Interviewer: The target is a cell wall hydrolase from Alphaproteobacteria: MTELSPLAASVRPEDMDVLARTIWGEARGEAPEGRTAVAWVIRNRAALAAERMARKATPHPLFGDGSLAGACKARWQFSCWNANDPNRGPMLAVGFADAAFADAFAVACRVLHAAVPDPTGGATHYHNHRIEPHWTRGARPTAMIGRHVFYTDVP

The starting minibinder is: MREEYDRLFDEVLREYFEEYFGGGGDFDFDEFFDDEERKIIKALRKAFVPAMALKKDKKSEEFFLFILGALRYLIYKAAKRYKKRKR

This is the structural model for those sequences.
Amino acid sequence: MTELSPLAASVRPEDMDVLARTIWGEARGEAPEGRTAVAWVIRNRAALAAERMARKATPHPLFGDGSLAGACKARWQFSCWNANDPNRGPMLAVGFADAAFADAFAVACRVLHAAVPDPTGGATHYHNHRIEPHWTRGARPTAMIGRHVFYTDVP
Amino acid sequence: MREEYDRLFDEVLREYFEEYFGGGGDFDFDEFFDDEERKIIKALRKAFVPAMALKKDKKSEEFFLFILGALRYLIYKAAKRYKKRKR
């Protein structure tokens, strides 16, 4: 029990809340591995931003201040956090009575504790397989999971 | 063994409460949580005992992490409400 306290203390409840809601809003229609993949990308983005904060004392221009909340709420990253997005209200209201939210929360728990391996190969970028974003030029995908294609080392 | 695990569960609740609030103060679990949260806490407590007794593999550990994470999350939500109410 005491040995579990340091593990639990390393994961903030605000981060659990924001990550679970982001998974719900972004990926609740994906298969389990797809939801895990999106959660890992968010974790990888936060780690990259935290590394920048430690090195330059400035937030990452795309992924925020190094917090999971910053990575989730960063401008233009997840539309479910946009004020006019029709999913925002439902996302903010959902709780454990919703099976999809309970599942998203369980995924967040596993990913934040690294209880499951990263299926994306360390990816910080992904897109729907039906779209070809300009930033994919010169990059090679590290994984294809569900309806998404994942990339690391995007310039 | 069951009574011991129930006491441990209460200790985890107390530790998370104190960690979040900075310690001190009495609280009543029934007053601290709303009805939905109380139902979830009751379910987590029921799952905690067999999880502790049968902890042997990675799936049990993942379930344990879910229980702890969910509990800490519920305390976080309740803490935001508790500031507006007297004890």
């Amino acid at each position: 029990m005491t040995e579990l306290s340091p593990l639990a203390a390393s994961v903030r409840p605000e981060d659990m809340d924001v990550l679970a809601r982001t998974i719900w809003g972004e990926a609740r229609g994906e298969a389990p591995e797809g939801r895990t993949a999106v959660a890992w990308v968010i974790r990888n983005r936060a780690a990259l931003a935290a590394e920048r904060m430690a090195r330059k004392a400035t937030p990452h221009p795309l992924f925020g201040d190094g917090s999971l909340a910053g990575a989730c709420k960063a401008r233009w990253q997840f539309s479910c956090w946009n004020a006019n997005d029709p999913n925002r209200g439902p996302m903010l209201a959902v709780g454990f009575a919703d099976a999809a939210f309970a599942d998203a929360f369980a995924v967040a728990c596993r990913v934040l504790h690294a209880a499951v391996p990263d299926p994306t190969g360390g990816a910080t970028h992904y897109h729907n397989h039906r779209i070809e974003p300009h930033w994919t030029r010169g990059a090679r995908p590290t994984a294809m999971i569900g309806r998404h294609v994942f990339y690391t080392d995007v310039p | 063994m069951r009574e011991e695990y129930d006491r441990l569960f209460d200790e985890v609740l107390r530790e998370y409460f104190e960690e979040y609030f900075g310690g001190g103060g009495d609280f009543d679990f029934d007053e601290f949580f709303d009805d939905e949260e109380r139902k979830i806490i009751k379910a987590l407590r029921k799952a905690f005992v067999p999880a502790m007794a049968l902890k042997k593999d990675k799936k049990s550990e993942e379930f344990f992490l879910f229980i702890l994470g969910a509990l800490r999350y519920l305390i976080y939500k309740a803490a935001k409400r508790y500031k507006k109410r007297k004890r």

Designer: Every structure and binding outcome here is a computed prediction, not a measurement.

Interviewer: The first trial pairs the binder substitutions L8I and L65P. L8 rests on target M1, and L65 on target L7 and H113. Does predicted affinity go up or down?

Designer: Down, with no reliable pose. Proline probably disrupts the binder's third helix, though the two effects can't be separated.

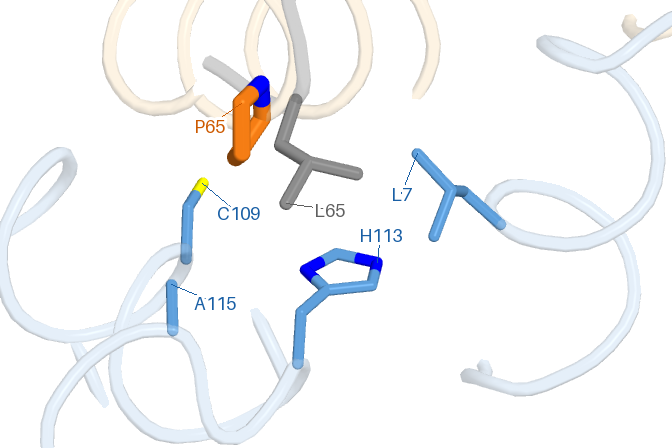
L65P beside target L7, C109 and H113, with the old side chain gray, the new one orange and target residues blue. Each close-up shows one of several predicted models, with close polar atoms joined by dashes; the text counts only contacts that most of the models share.

Interviewer: Y76, in helix 3, lies against target P13 and E14. Is Y76R predicted to bind worse than the reference, our best design so far?

Designer: Yes, far worse, and its placement is uncertain. Flexible arginine may be a poor replacement for a ring lying against proline.

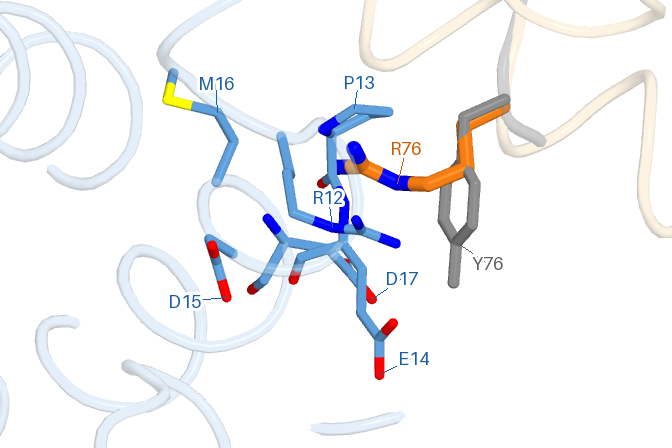
Y76R overlaid on the earlier pose, near target P13, E14 and D17.

Interviewer: E62 grazes target R110, A115 and V116. Y73 hydrogen-bonds to target D17 and R21 and touches F96 and F105. What do E62P and Y73W together do to predicted affinity?

Designer: They reduce it, and no clear pose emerges. Tryptophan lacks tyrosine's hydroxyl, and proline can strain a helix, so either could be responsible.

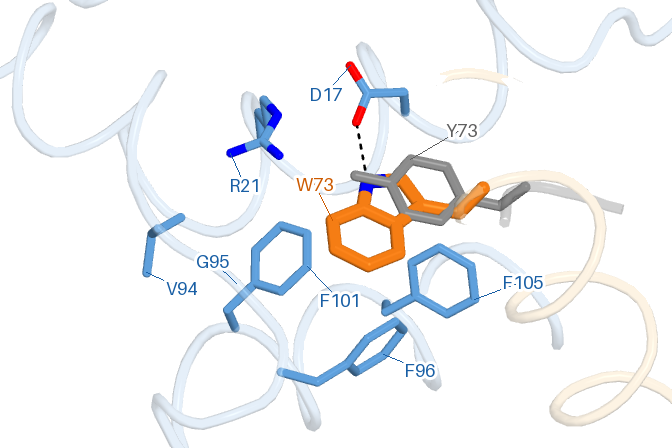
Y73W with target D17, R21, F96 and F105.

Interviewer: F48, in helix 2, has no consistent target contact. Which way does F48A push modelled affinity?

Designer: Down, without a dependable pose. Contacts don't explain this; perhaps the ring supports the binder's own fold.

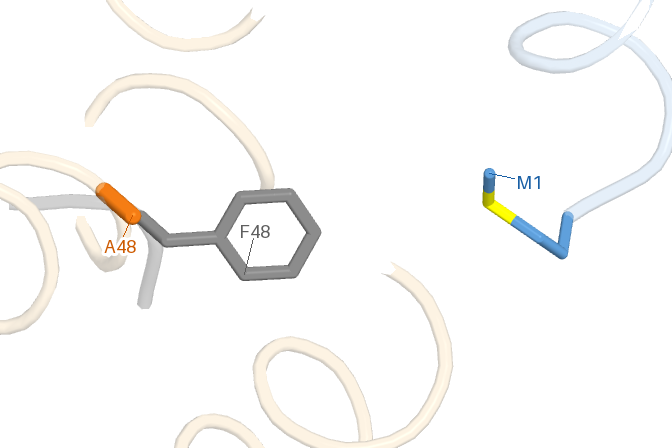
F48A with target M1.

Interviewer: E36, in the same helix, only brushes target F96 and A97. Is E36R expected to bind worse?

Designer: Yes, much worse, with no convincing pose. Such slight contact hardly accounts for it, though reversing the charge might unsettle the binder itself.

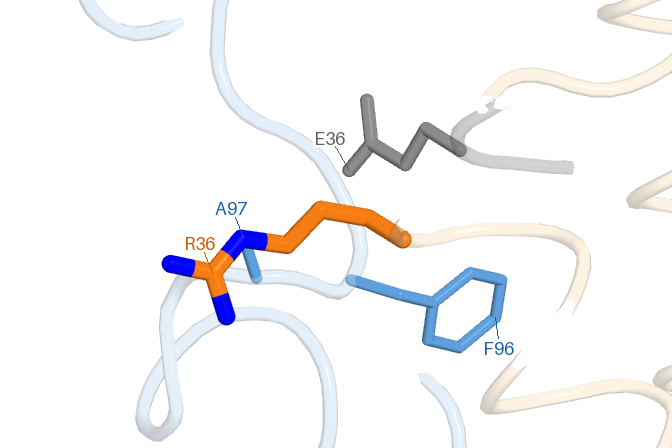
E36R near target F96 and A97.

Interviewer: Back to L65, against target L7 and H113. What does L65I do to computed affinity?

Designer: It raises it, so this becomes the reference. I65 meets target C109 and H113. Binder K58 gains a hydrogen bond to the backbone of target A115, and binder L68 moves from target L4 to L7, while contacts with target M1 and A9 are lost. Isoleucine's branching may seat the helix differently.

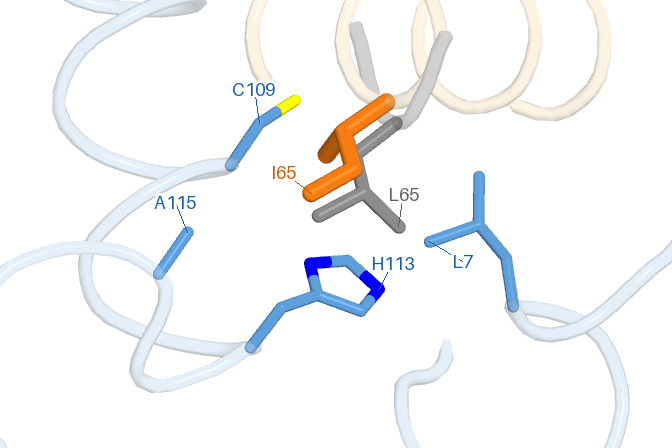
L65I among target L7, C109, H113 and A115.

Interviewer: R72, in helix 3, hydrogen-bonds to the backbone of target V11 and leans on P13. Does R72L move predicted affinity up or down?

Designer: Down. Leucine touches target P13 and M16, and contacts form elsewhere with target L4 and A8, but binder A70 leaves target F96. The added packing apparently can't replace arginine's hydrogen bond.

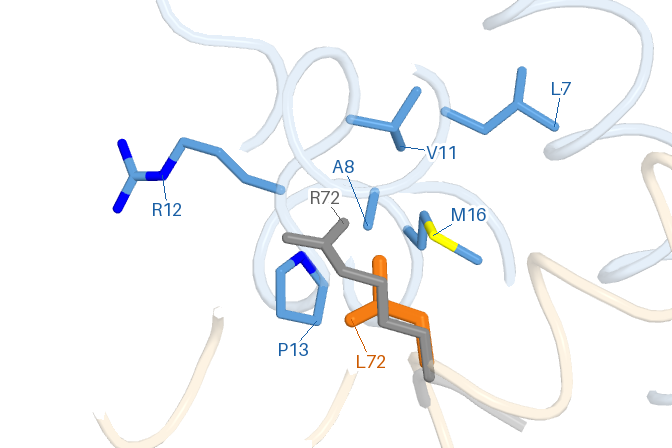
R72L with target V11, P13 and M16.

Interviewer: L68 covers target S5, P6 and L7, while Y76 covers target P13 and E14. Is L68A with Y76A worse than the reference?

Designer: Yes, predicted binding is far weaker, and the pose is unresolved. Both alanines remove nonpolar surface from helix 3, which likely matters, but each one's share is unknown.

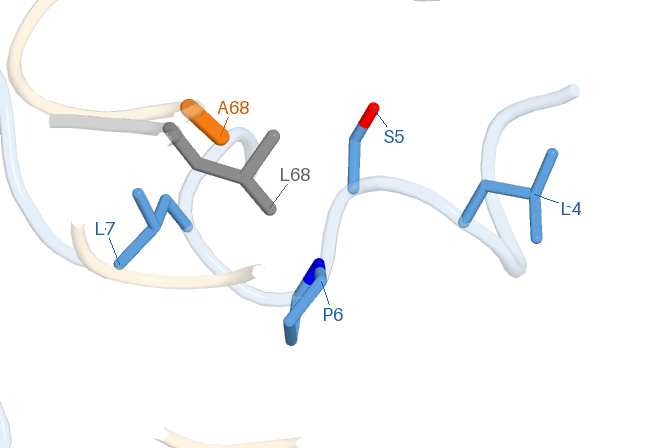
L68A superimposed on the earlier pose, beside target S5, P6 and L7.

Interviewer: I65 sits against target C109 and H113. How does I65F affect modelled affinity?

Designer: It reduces it sharply, leaving no trustworthy pose. The rigid ring may be too bulky for this spot.

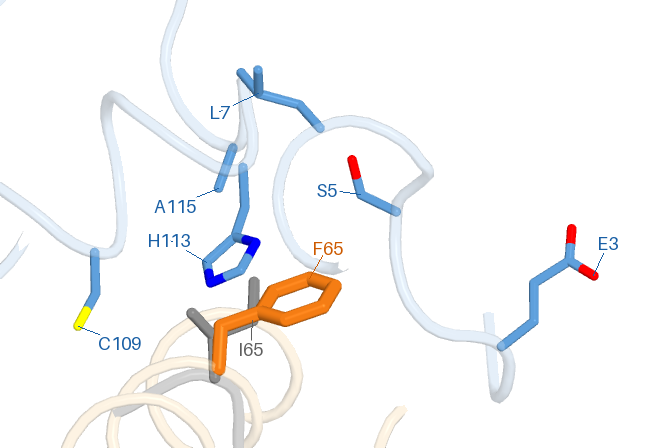
I65F near target L7, C109 and H113.

Interviewer: Its neighbour F66 nestles against target F96, F105 and A106. Does F66Q send predicted affinity up or down?

Designer: Far down, with no settled placement. A polar amide probably can't stand in for a ring on this hydrophobic patch.

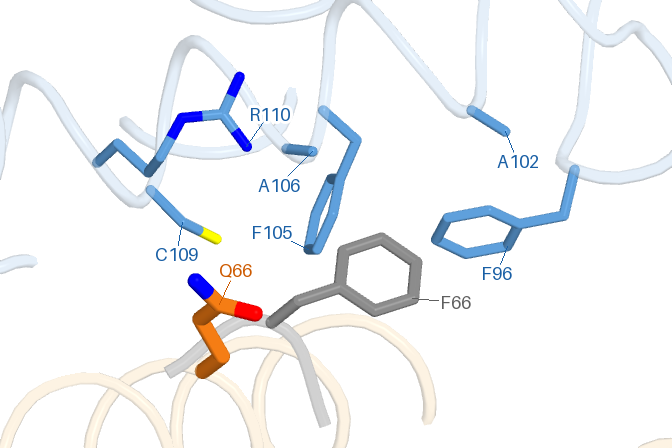
F66Q with target F96, F105 and A106.

Interviewer: Y73 bonds to target D17 and R21 while contacting F96 and F105. Is Y73R predicted to bind worse?

Designer: Yes, by a wide margin, and the pose is doubtful. Arginine could in principle pair with target D17, but it sacrifices the ring and may be repelled by target R21.

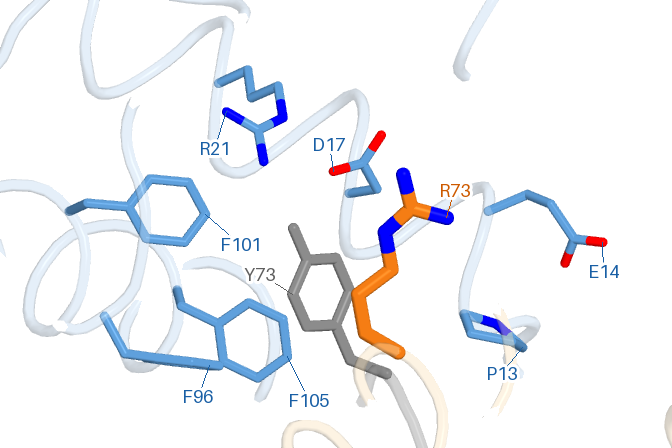
Y73R laid onto the earlier pose, with target D17, R21, F96 and F105.

Interviewer: A70 touches target F96, and Y76 target P13 and E14. What does combining A70Q and Y76H do?

Designer: It greatly reduces expected affinity, and the binder can't be reliably placed. Glutamine may crowd target F96, or histidine may cover less surface than tyrosine; this trial can't distinguish them.

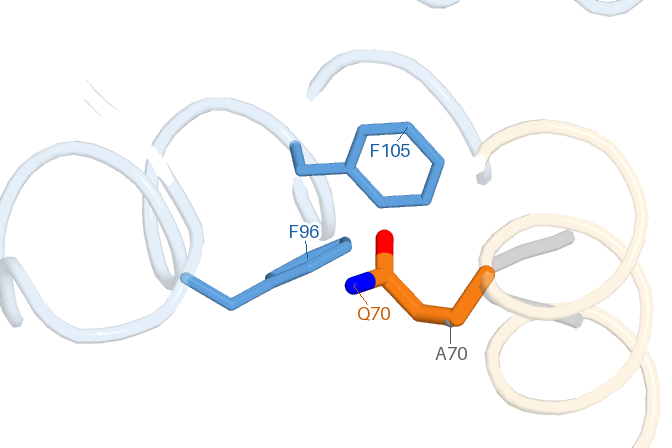
A70Q overlaid on the earlier pose, beside target F96 and F105.

Interviewer: I65T changes the residue contacting target C109 and H113. Which way does computed affinity move?

Designer: Down. Threonine keeps target H113 but loses C109. It branches like isoleucine but is smaller and polar, suggesting that branching alone isn't enough.

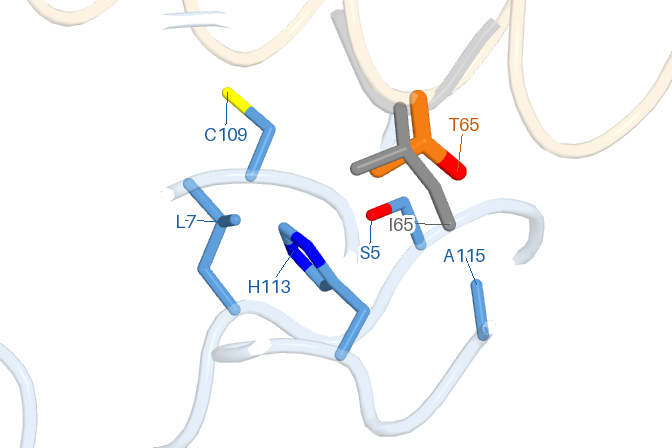
I65T with target C109 and H113.

Interviewer: Y76 still rests on target P13 and E14. With I65 in place, is Y76R worse than the reference?

Designer: Yes, predicted binding is again far worse, with no clear pose. Even with acidic target residues nearby, a positive charge doesn't seem to compensate for the ring.

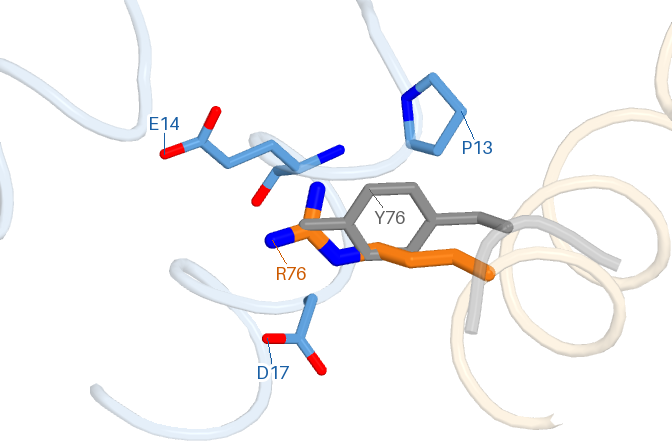
Y76R beside target P13, E14 and D17.

Interviewer: G69, in helix 3, scarcely reaches target L7, M16, F105 and C109. What does G69H do to predicted affinity?

Designer: It raises it greatly and joins the reference. Histidine fits against target A8, V11, M16, F105 and C109 and hydrogen-bonds to H113, apparently filling space that glycine leaves empty. Binder E15 and Y16 gain hydrogen bonds to target S5, and binder E62 meets target A115, although I65 loses target C109.

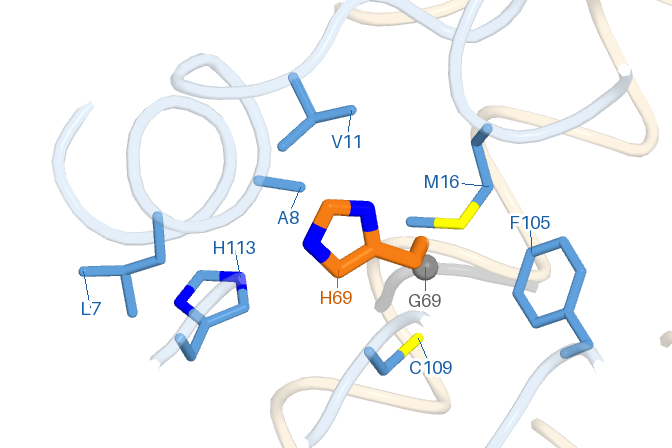
G69H among target A8, V11, M16, F105, C109 and H113.

Interviewer: Y16, in helix 1, touches target S5 and bonds to its backbone. Y76 now spans target P13, E14 and D17. Do Y16W and Y76W together push modelled affinity up or down?

Designer: Neither direction, it seems, so the reference stays. W76 keeps the same partners, while W16 bonds to target S5 and reaches A8. Losses may offset any gain: binder M52 leaves target L4, H69 leaves target M16, and R72 loses a bond to the backbone of target A8.

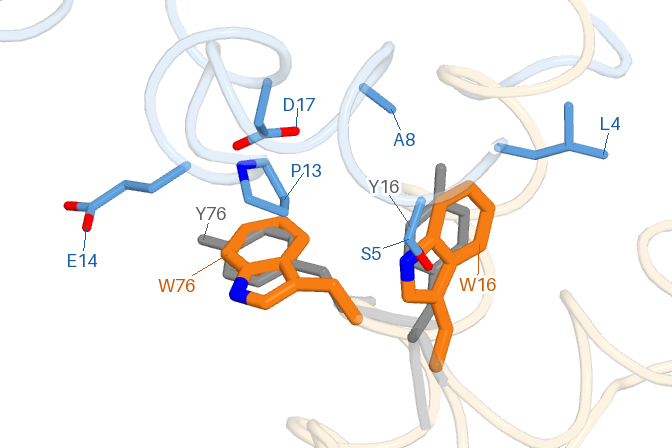
Y76W and Y16W with target S5, A8, P13, E14 and D17.

Interviewer: K55, in a loop, skims target L4, and F64, in helix 3, presses on target L4 and L7. Is K55P with F64L predicted to bind worse?

Designer: No, better, and both are kept. P55 has no steady target contact and L64 only grazes target L4, but binder L8, E11 and V12 now meet target T2. A stiffer loop or a smaller side chain may let helix 1 settle closer; neither substitution can be credited alone.

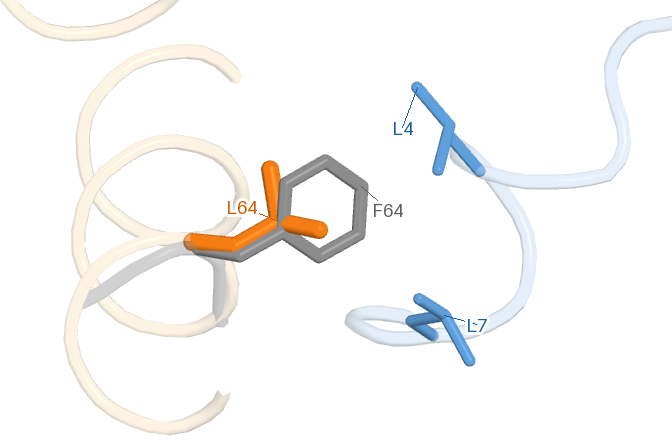
F64L near target L4 and L7.

Interviewer: Which design is best overall?

Designer: The one carrying K55P, F64L, L65I and G69H, predicted to bind far better than the start: MREEYDRLFDEVLREYFEEYFGGGGDFDFDEFFDDEERKIIKALRKAFVPAMALPKDKKSEEFLIFILHALRYLIYKAAKRYKKRKR

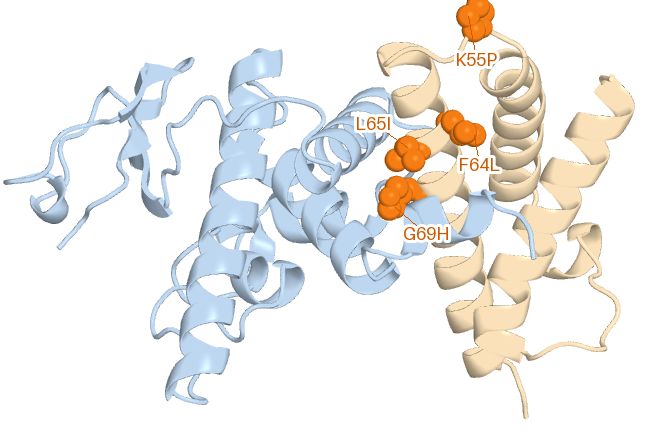
The final complex, with the target pale blue, the binder pale orange and side chains that differ from the start as orange spheres.

Interviewer: What does this target want from a binder?

Designer: The predictions favor an interface carried by helix 3, with helix 1 holding the target's N-terminal stretch. On the binder, they favor isoleucine at 65, phenylalanine at 66 for the hydrophobic patch, and histidine at 69 to fill space and bond to target H113. Arginine at 72 reaches the target's backbone, tyrosine at 73 combines packing with bonds to target D17 and R21, and a large aromatic at 76 covers target P13. Binder L68 and A70 look worth keeping, though that evidence comes from paired substitutions.

They disfavor a bulky ring or small polar residue at 65, glutamine at 66, leucine at 72, arginine at 73 or 76, and probably proline within helix 3. They also caution against E36R and F48A: a binder residue with little target contact isn't necessarily free to change.